The binder covers a surface built from two strands of the target and the loop between them, where exposed valine, isoleucine and proline side chains lie among several aspartates. The target is a tail assembly chaperone from Nocardia, and the binder is an 87-residue helical minibinder. All structures and effects on binding here are a prediction model's plausible guesses, not measurements.

Target sequence: MTARRLSIKDFEEQALAALGQPPGYTLVLDDDAGEIHIPHPLLVADERLAEIEAVQTGSDLDRDTVTDPDTGAQHSIPATPAAIGGVAAEPTQVRLARAVLGRADHETFLAHGGKSAHVALAWEAMAAEVKAAAPKPSR

Starting binder: MSSRFRRRFRLRDIKFKDVKRLVREAARSEGVKLSRKKFKTVVLMLWHYIQYLNAEAAASGGDDDADDDVITEEELQQIIRFIIRLV

The predicted pose of the binder on its target:
Amino acid sequence: MTARRLSIKDFEEQALAALGQPPGYTLVLDDDAGEIHIPHPLLVADERLAEIEAVQTGSDLDRDTVTDPDTGAQHSIPATPAAIGGVAAEPTQVRLARAVLGRADHETFLAHGGKSAHVALAWEAMAAEVKAAAPKPSR
Amino acid sequence: MSSRFRRRFRLRDIKFKDVKRLVREAARSEGVKLSRKKFKTVVLMLWHYIQYLNAEAAASGGDDDADDDVITEEELQQIIRFIIRLV
């Protein structure tokens, strides 16, 4: 038996170890209500990353079509006022925290006094650390 | 005489040319360089907002002389600065 195996989990662990970073943050909820995990950006599934990116760029928002009066051309711009599915959009940090935690964990987090801004900051801090911690060869 | 404190605009009287000029002036005063694409986007967002406000006033049966249909240049500049930061 000489099968060669490439474990995705082993690769992820090695990448985090090379960066000197943990697999995310654990938020301990008040009143012994348990824990909420903020995943490390390198460990997040592609669908979740796409949701996070959509919030960060505002592409999750409804769009309006407006006509340029000079040319007659139509342009797509973010809705005024900001909306998702015809309903007023929540603040960006709230939408980001929901995308990072997932709906169920975000609801639990809020119910126990959590603040979406803290999740948004933690996520952004980890993403910035990945960029900053990537070592370069000698110059 | 006393009306020289600020420039005021009737929202209905604001034309697309005025929007383009105001955006150029705001970008210049902020020291912000807008690419051609970003300039167009900011202009269209402000224009769309003004059209929205005018549509609301018309739906309420508003009188053209109503004070609510007037905006100062300072208020417009604040709105433009906000839009510039979004793009």

From binder helix 1, Phe16 rests on target Pro69 and Asp70, and Lys20 forms a salt bridge with that aspartate. From helix 2, Lys40 pairs with target Asp68 and His48 hydrogen-bonds to target Asp64, while Leu44, Met45, Trp47 and Tyr49 supply packing. Each variant is compared with the template, the best design so far. Mutations are always in the binder, and target residues are marked as such.

## Variant 1: Positions 16, 20, 40 and 44

When Phe16 to Lys, Lys20 to Leu, Lys40 to Gln and Leu44 to Glu are introduced, the predicted complex is weaker. No reliable binding geometry emerges. Both salt-bridging lysines are gone, and an acid replaces the leucine that lay against target Val66, Asp68 and His75, so charge repulsion may compound the lost packing.

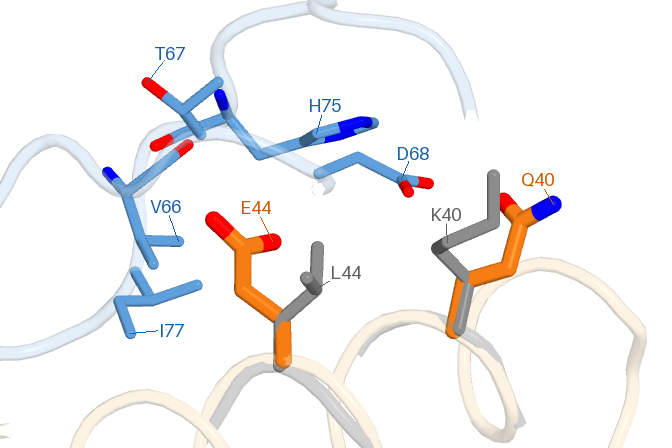
Leu44 to Glu and Lys40 to Gln on the template's pose, with old side chains gray, new ones orange, and target residues, including Val66, Asp68 and His75, blue. Here and below, any dashes link polar atoms that lie close in one sampled model; the description keeps to bonds found in a majority of the models.

## Variant 2: Positions 44, 67 and 81

Modeling suggests that, upon mutating Leu44 to Arg, Asp67 to Pro and Arg81 to Met, the binder loses affinity. Its placement becomes uncertain. Of the three, only Leu44 has steady target contacts in the template, which suggests that this site prefers a nonpolar group even beside target Asp68.

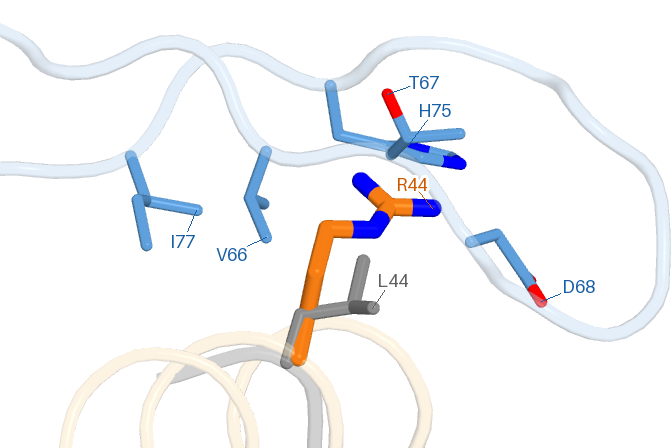
Leu44 to Arg, overlaid on the template's pose near target Val66, Asp68 and His75.

## Variant 3: Positions 49, 51 and 69

In the variant with Tyr49 to Glu, Gln51 to Glu and Asp69 to Ser, the predicted interaction is preserved. Glu49 only grazes target Thr80, where the tyrosine packed, and the other two positions make no steady contact. The ring therefore seems dispensable. The template stays unchanged.

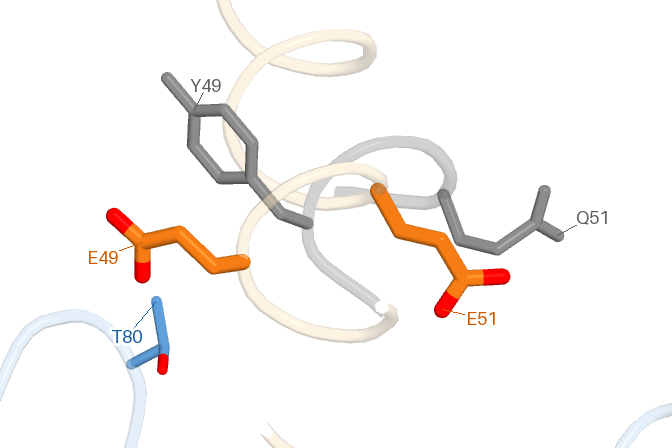
Tyr49 to Glu and Gln51 to Glu, shown with target Thr80.

## Variant 4: Positions 16, 20, 47 and 48

When Phe16 to Ile, Lys20 to Ile, Trp47 to Val and His48 to Trp are introduced, the modeled complex is weaker. It has no dependable pose. Smaller side chains at 16 and 47 probably cover target Pro69 less well, and Ile20 cannot pair with target Asp70.

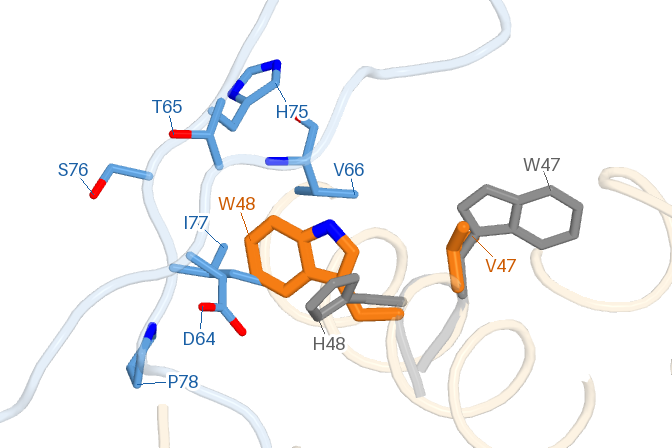
His48 to Trp and Trp47 to Val on the template's pose, near target Asp64, Val66 and Ile77.

## Variant 5: Positions 16, 44, 48 and 49

Modeling suggests that, with Phe16 to Val, Leu44 to Gln, His48 to Tyr and Tyr49 to Gln, the binder loses affinity. The new contacts cannot be assigned. Nonpolar surface shrinks at 16 and 44, and tyrosine may be too long to reproduce the histidine's hydrogen bond to target Asp64.

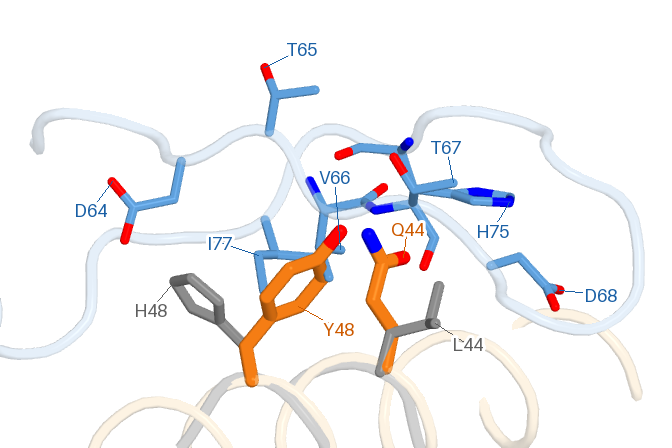
His48 to Tyr and Leu44 to Gln on the template's pose, beside target Asp64, Val66 and Asp68.

## Variant 6: Positions 16, 40 and 44

In the variant with Phe16 to Leu, Lys40 to His and Leu44 to Gln, the computed interaction is weakened. No clear docking is found. Histidine, shorter than lysine and mostly neutral, is probably a poor partner for target Asp68, while glutamine would put a polar amide against target Val66.

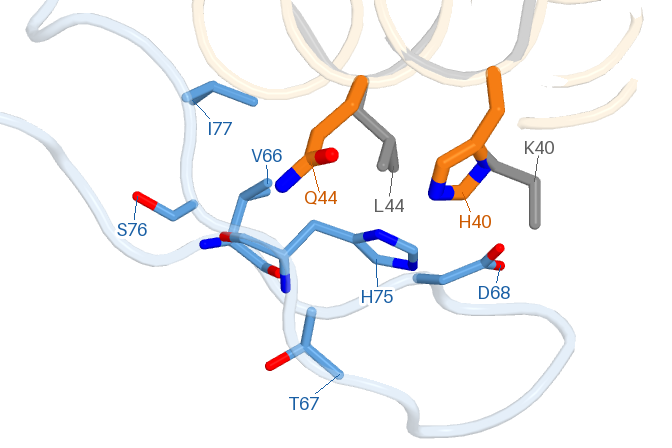
Leu44 to Gln and Lys40 to His on the template's pose, near target Val66, Asp68 and His75.

## Variant 7: Positions 40, 44, 48 and 49

When Lys40 to Arg, Leu44 to Asn, His48 to Tyr and Tyr49 to Lys are introduced, the predicted complex is weaker. Its geometry is unresolved. Arginine keeps the charge at 40, so suspicion falls more on 44 and 48, whose original side chains both cover target Val66.

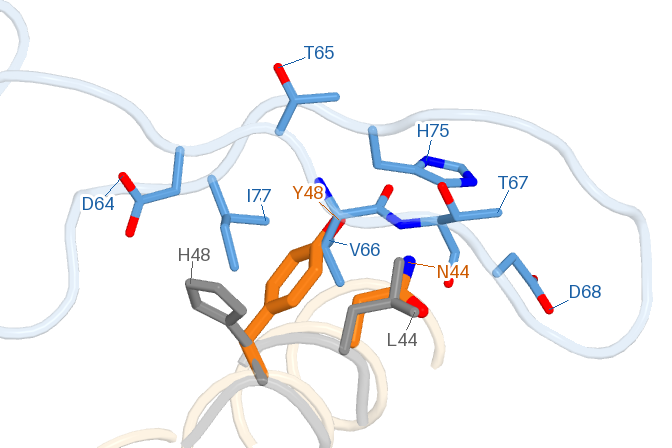
His48 to Tyr and Leu44 to Asn on the template's pose, facing target Asp64, Val66 and Ile77.

## Variant 8: Positions 20, 40 and 44

Modeling suggests that, upon mutating Lys20 to Ile, Lys40 to Gln and Leu44 to Met, the binder loses affinity. It cannot be placed reliably even though 44 stays hydrophobic. This hints that the salt bridges to target Asp68 and Asp70 matter, although methionine may also fit poorly.

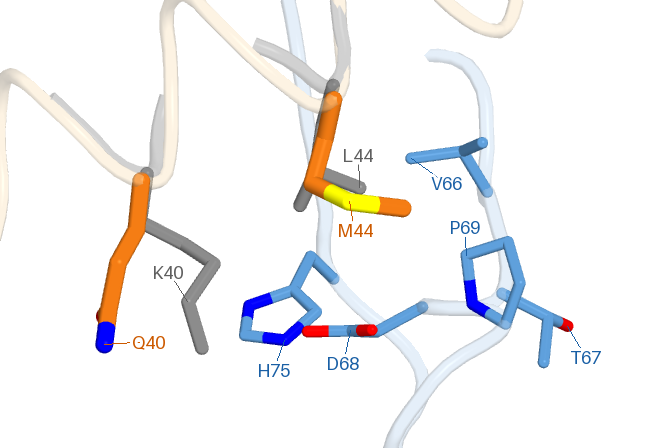
Leu44 to Met and Lys40 to Gln on the template's pose, near target Val66, Asp68 and Pro69.

## Variant 9: Positions 48, 49, 67 and 86

In the variant with His48 to Lys, Tyr49 to Glu, Asp67 to Glu and Leu86 to Tyr, the predicted interaction is greatly strengthened. Lys48, long and positively charged, turns the hydrogen bond with target Asp64 into a salt bridge, bonds to the backbone of target Thr65 and still lies along target Val66.

In helix 3, Leu86 had no steady contact. Tyr86 settles against target Ala82, Ala89, Glu90 and Pro91, hydrogen-bonds to that Ala89 backbone, and uses its own backbone to bond to target Thr92. A ring with a polar tip plausibly suits a loop offering both nonpolar surface and exposed backbone.

The pose also shifts, bringing Leu44 onto target Ile77 and Arg85 against target Pro91 and Thr92. Glu49 and Glu67 make little or no contact, so 48 and 86 are the likely contributors, though neither is tested alone. All four mutations enter the template.

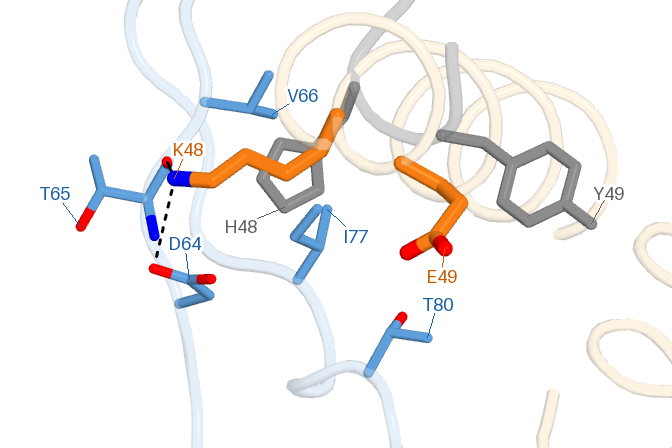
His48 to Lys and Tyr49 to Glu, with target Asp64, Thr65, Val66 and Thr80.

## Variant 10: Positions 16, 41, 86 and 87

When Phe16 to Ser, Thr41 to Ile, Tyr86 to Glu and Val87 to Ser are introduced, the modeled complex is much weaker. No trustworthy pose remains. The likely cost is the loss of two aromatic rings, one on target Pro69 and one on target Pro91. Glu86 may also repel target Glu90.

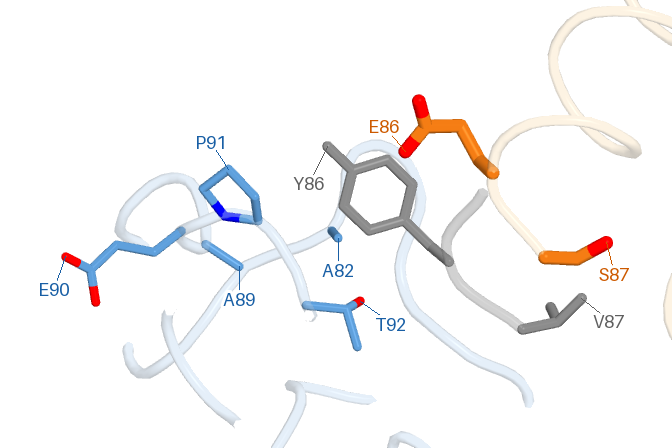
Tyr86 to Glu and Val87 to Ser, near target Glu90, Pro91 and Thr92.

## Variant 11: Positions 41, 44 and 87

Modeling suggests that, with Thr41 to Ser, Leu44 to Val and Val87 to Ala, the binder loses much of its affinity. Its position is no longer defined. Thr41 and Val87 only brush the target in the template, whereas Leu44 meets target Val66, Asp68, His75 and Ile77. Valine may be too short to span them.

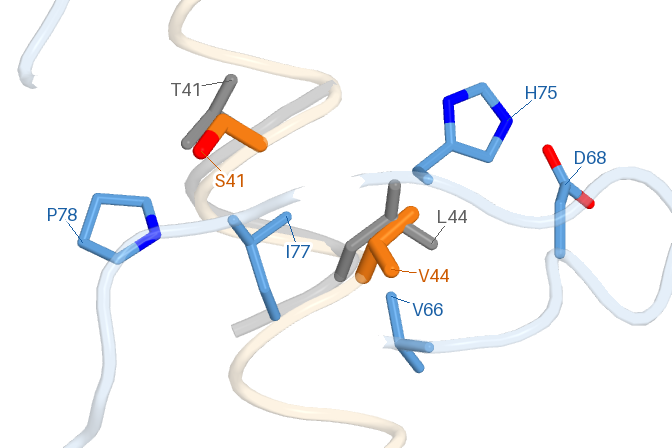
Leu44 to Val and Thr41 to Ser on the template's pose, near target Val66, Ile77 and Pro78.

## Variant 12: Positions 48, 49, 85 and 87

In the variant with Lys48 to Tyr, Glu49 to Gln, Arg85 to Glu and Val87 to Arg, the computed interaction is greatly weakened. The bound arrangement is uncertain. Tyrosine cannot keep the salt bridge to target Asp64, and an acid at 85 may be unwelcome on this acidic surface.

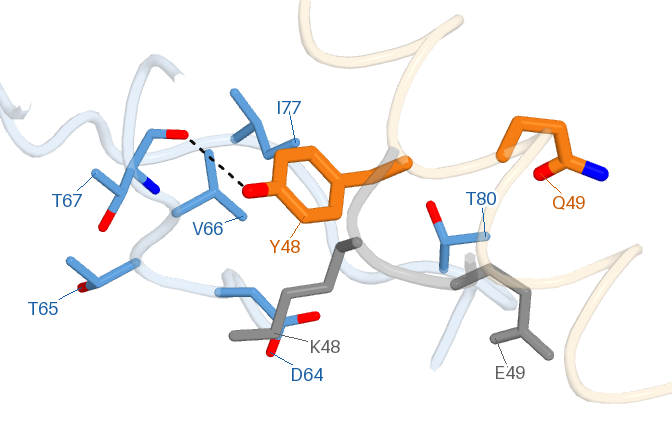
Lys48 to Tyr and Glu49 to Gln, with target Asp64, Val66 and Thr80.

## Variant 13: Positions 20, 48 and 85

When Lys20 to Arg, Lys48 to Gln and Arg85 to Val are introduced, the predicted complex is weaker. Arg20 keeps the salt bridge to target Asp70, and Val85 keeps the contacts with target Pro91 and Thr92. Gln48, however, only skims target Asp64 and Thr65, losing both the salt bridge and the hydrogen bond. The missing charge at 48 is thus the likeliest cause.

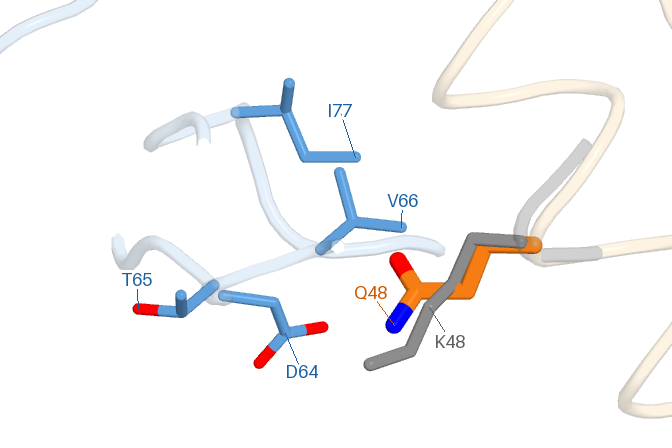
Lys48 to Gln, beside target Asp64, Thr65, Val66 and Ile77.

## Variant 14: Positions 5, 83 and 85

Modeling suggests that, upon mutating Phe5 to Tyr, Ile83 to Met and Arg85 to Pro, the binder gains affinity. Position 5 still makes no steady contact, Met83 now grazes target Thr80, and Pro85 retains the packing on target Pro91 and the backbone bonds to target Thr92. Elsewhere, Lys48 reaches target Ile77 and Phe16 leaves target Asp68.

These small changes do not clearly explain the gain, though proline may hold the backbone in a useful shape. All three mutations enter the template.

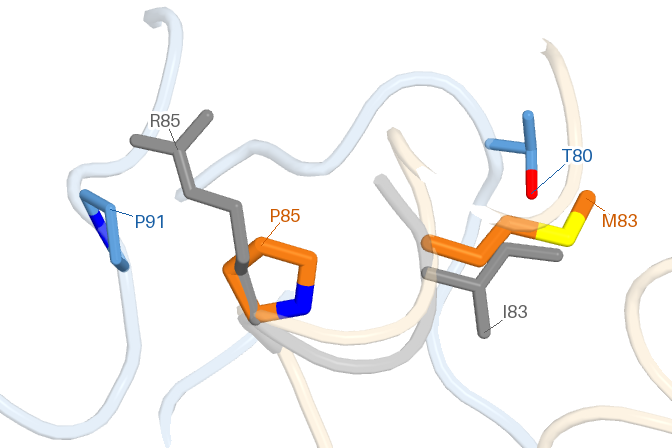
Arg85 to Pro and Ile83 to Met, with target Thr80 and Pro91.

## Variant 15: Positions 41, 51, 83 and 86

In the variant with Thr41 to Asn, Gln51 to Thr, Met83 to Phe and Tyr86 to Asp, the predicted interaction is greatly weakened. No convincing pose is found. Tyr86 has the broadest contacts of the four, and a small acid probably cannot replace its ring beside target Glu90 and Pro91.

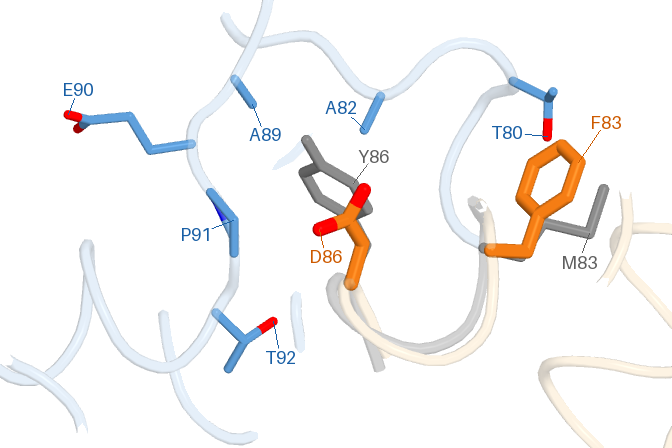
Tyr86 to Asp and Met83 to Phe on the template's pose, near target Thr80, Glu90 and Pro91.

## Variant 16: Positions 20, 44, 45 and 51

When Lys20 to Leu, Leu44 to Val, Met45 to Phe and Gln51 to Glu are introduced, the modeled complex is much weaker. Its contacts cannot be read reliably. Target Asp70 loses its charged partner, the side chain at 44 shortens, and a rigid ring may fit target Ile77 and Pro78 less well than flexible methionine.

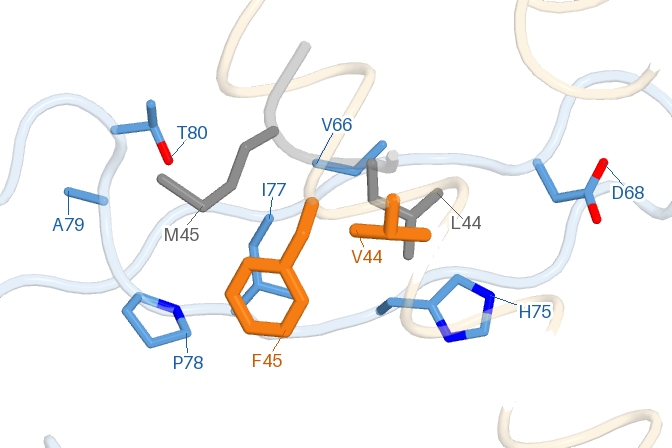
Leu44 to Val and Met45 to Phe, with target Val66, Ile77 and Pro78.

## Variant 17: Positions 40, 41, 85 and 86

Modeling suggests that, with Lys40 to Glu, Thr41 to Ile, Pro85 to Trp and Tyr86 to Leu, the binder loses much of its affinity. It finds no settled placement. Glu40 would face the like charge of target Asp68, and Leu86 lacks tyrosine's ring and hydroxyl. Either change could contribute, as could the bulk of Trp85.

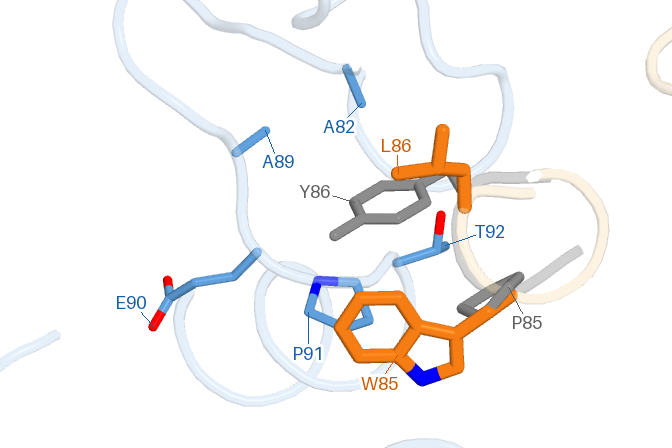
Tyr86 to Leu and Pro85 to Trp on the template's pose, near target Ala89, Pro91 and Thr92.

## What the target wants from a binder

The best design is variant 14, which carries forward the mutations of variant 9 and is predicted to bind far better than the starting binder, with a confidently modeled interface.

Final binder: MSSRYRRRFRLRDIKFKDVKRLVREAARSEGVKLSRKKFKTVVLMLWKEIQYLNAEAAASGGDDDAEDDVITEEELQQIIRFMIPYV

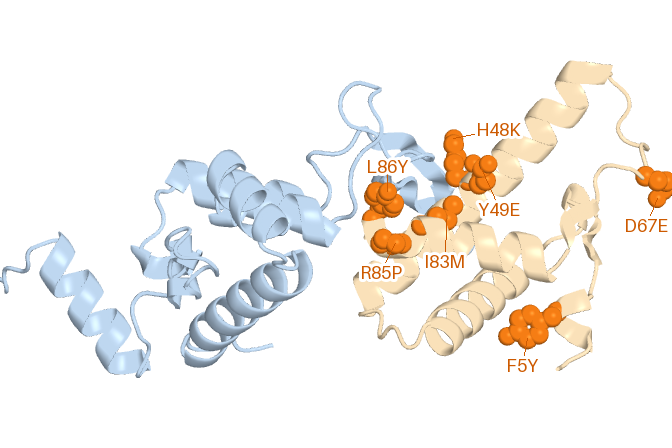
The whole final complex, with the target pale blue, the binder pale orange and side chains that differ from the start as orange spheres.

The predictions favor a hydrophobic center bordered by positive charges. Leu44 and Met45 cover the target's strands around Val66, Ile77 and Pro78, helped by Thr41, while aromatic Phe16 and Trp47 rest on target Pro69. Lysines at binder positions 20, 40 and 48 pair with target Asp70, Asp68 and Asp64, respectively, and arginine also makes the bridge at 20. In helix 3, the favored combination is Pro85 and Tyr86, which pack around target Pro91 and bond through their backbones to target Thr92.

The predictions disfavor variants that neutralize or reverse those charges, put a shorter or polar side chain at 44, place tyrosine or tryptophan at 48, or remove the rings at 16 and 86. Because the mutations always come in groups, each preference for a single position remains an inference.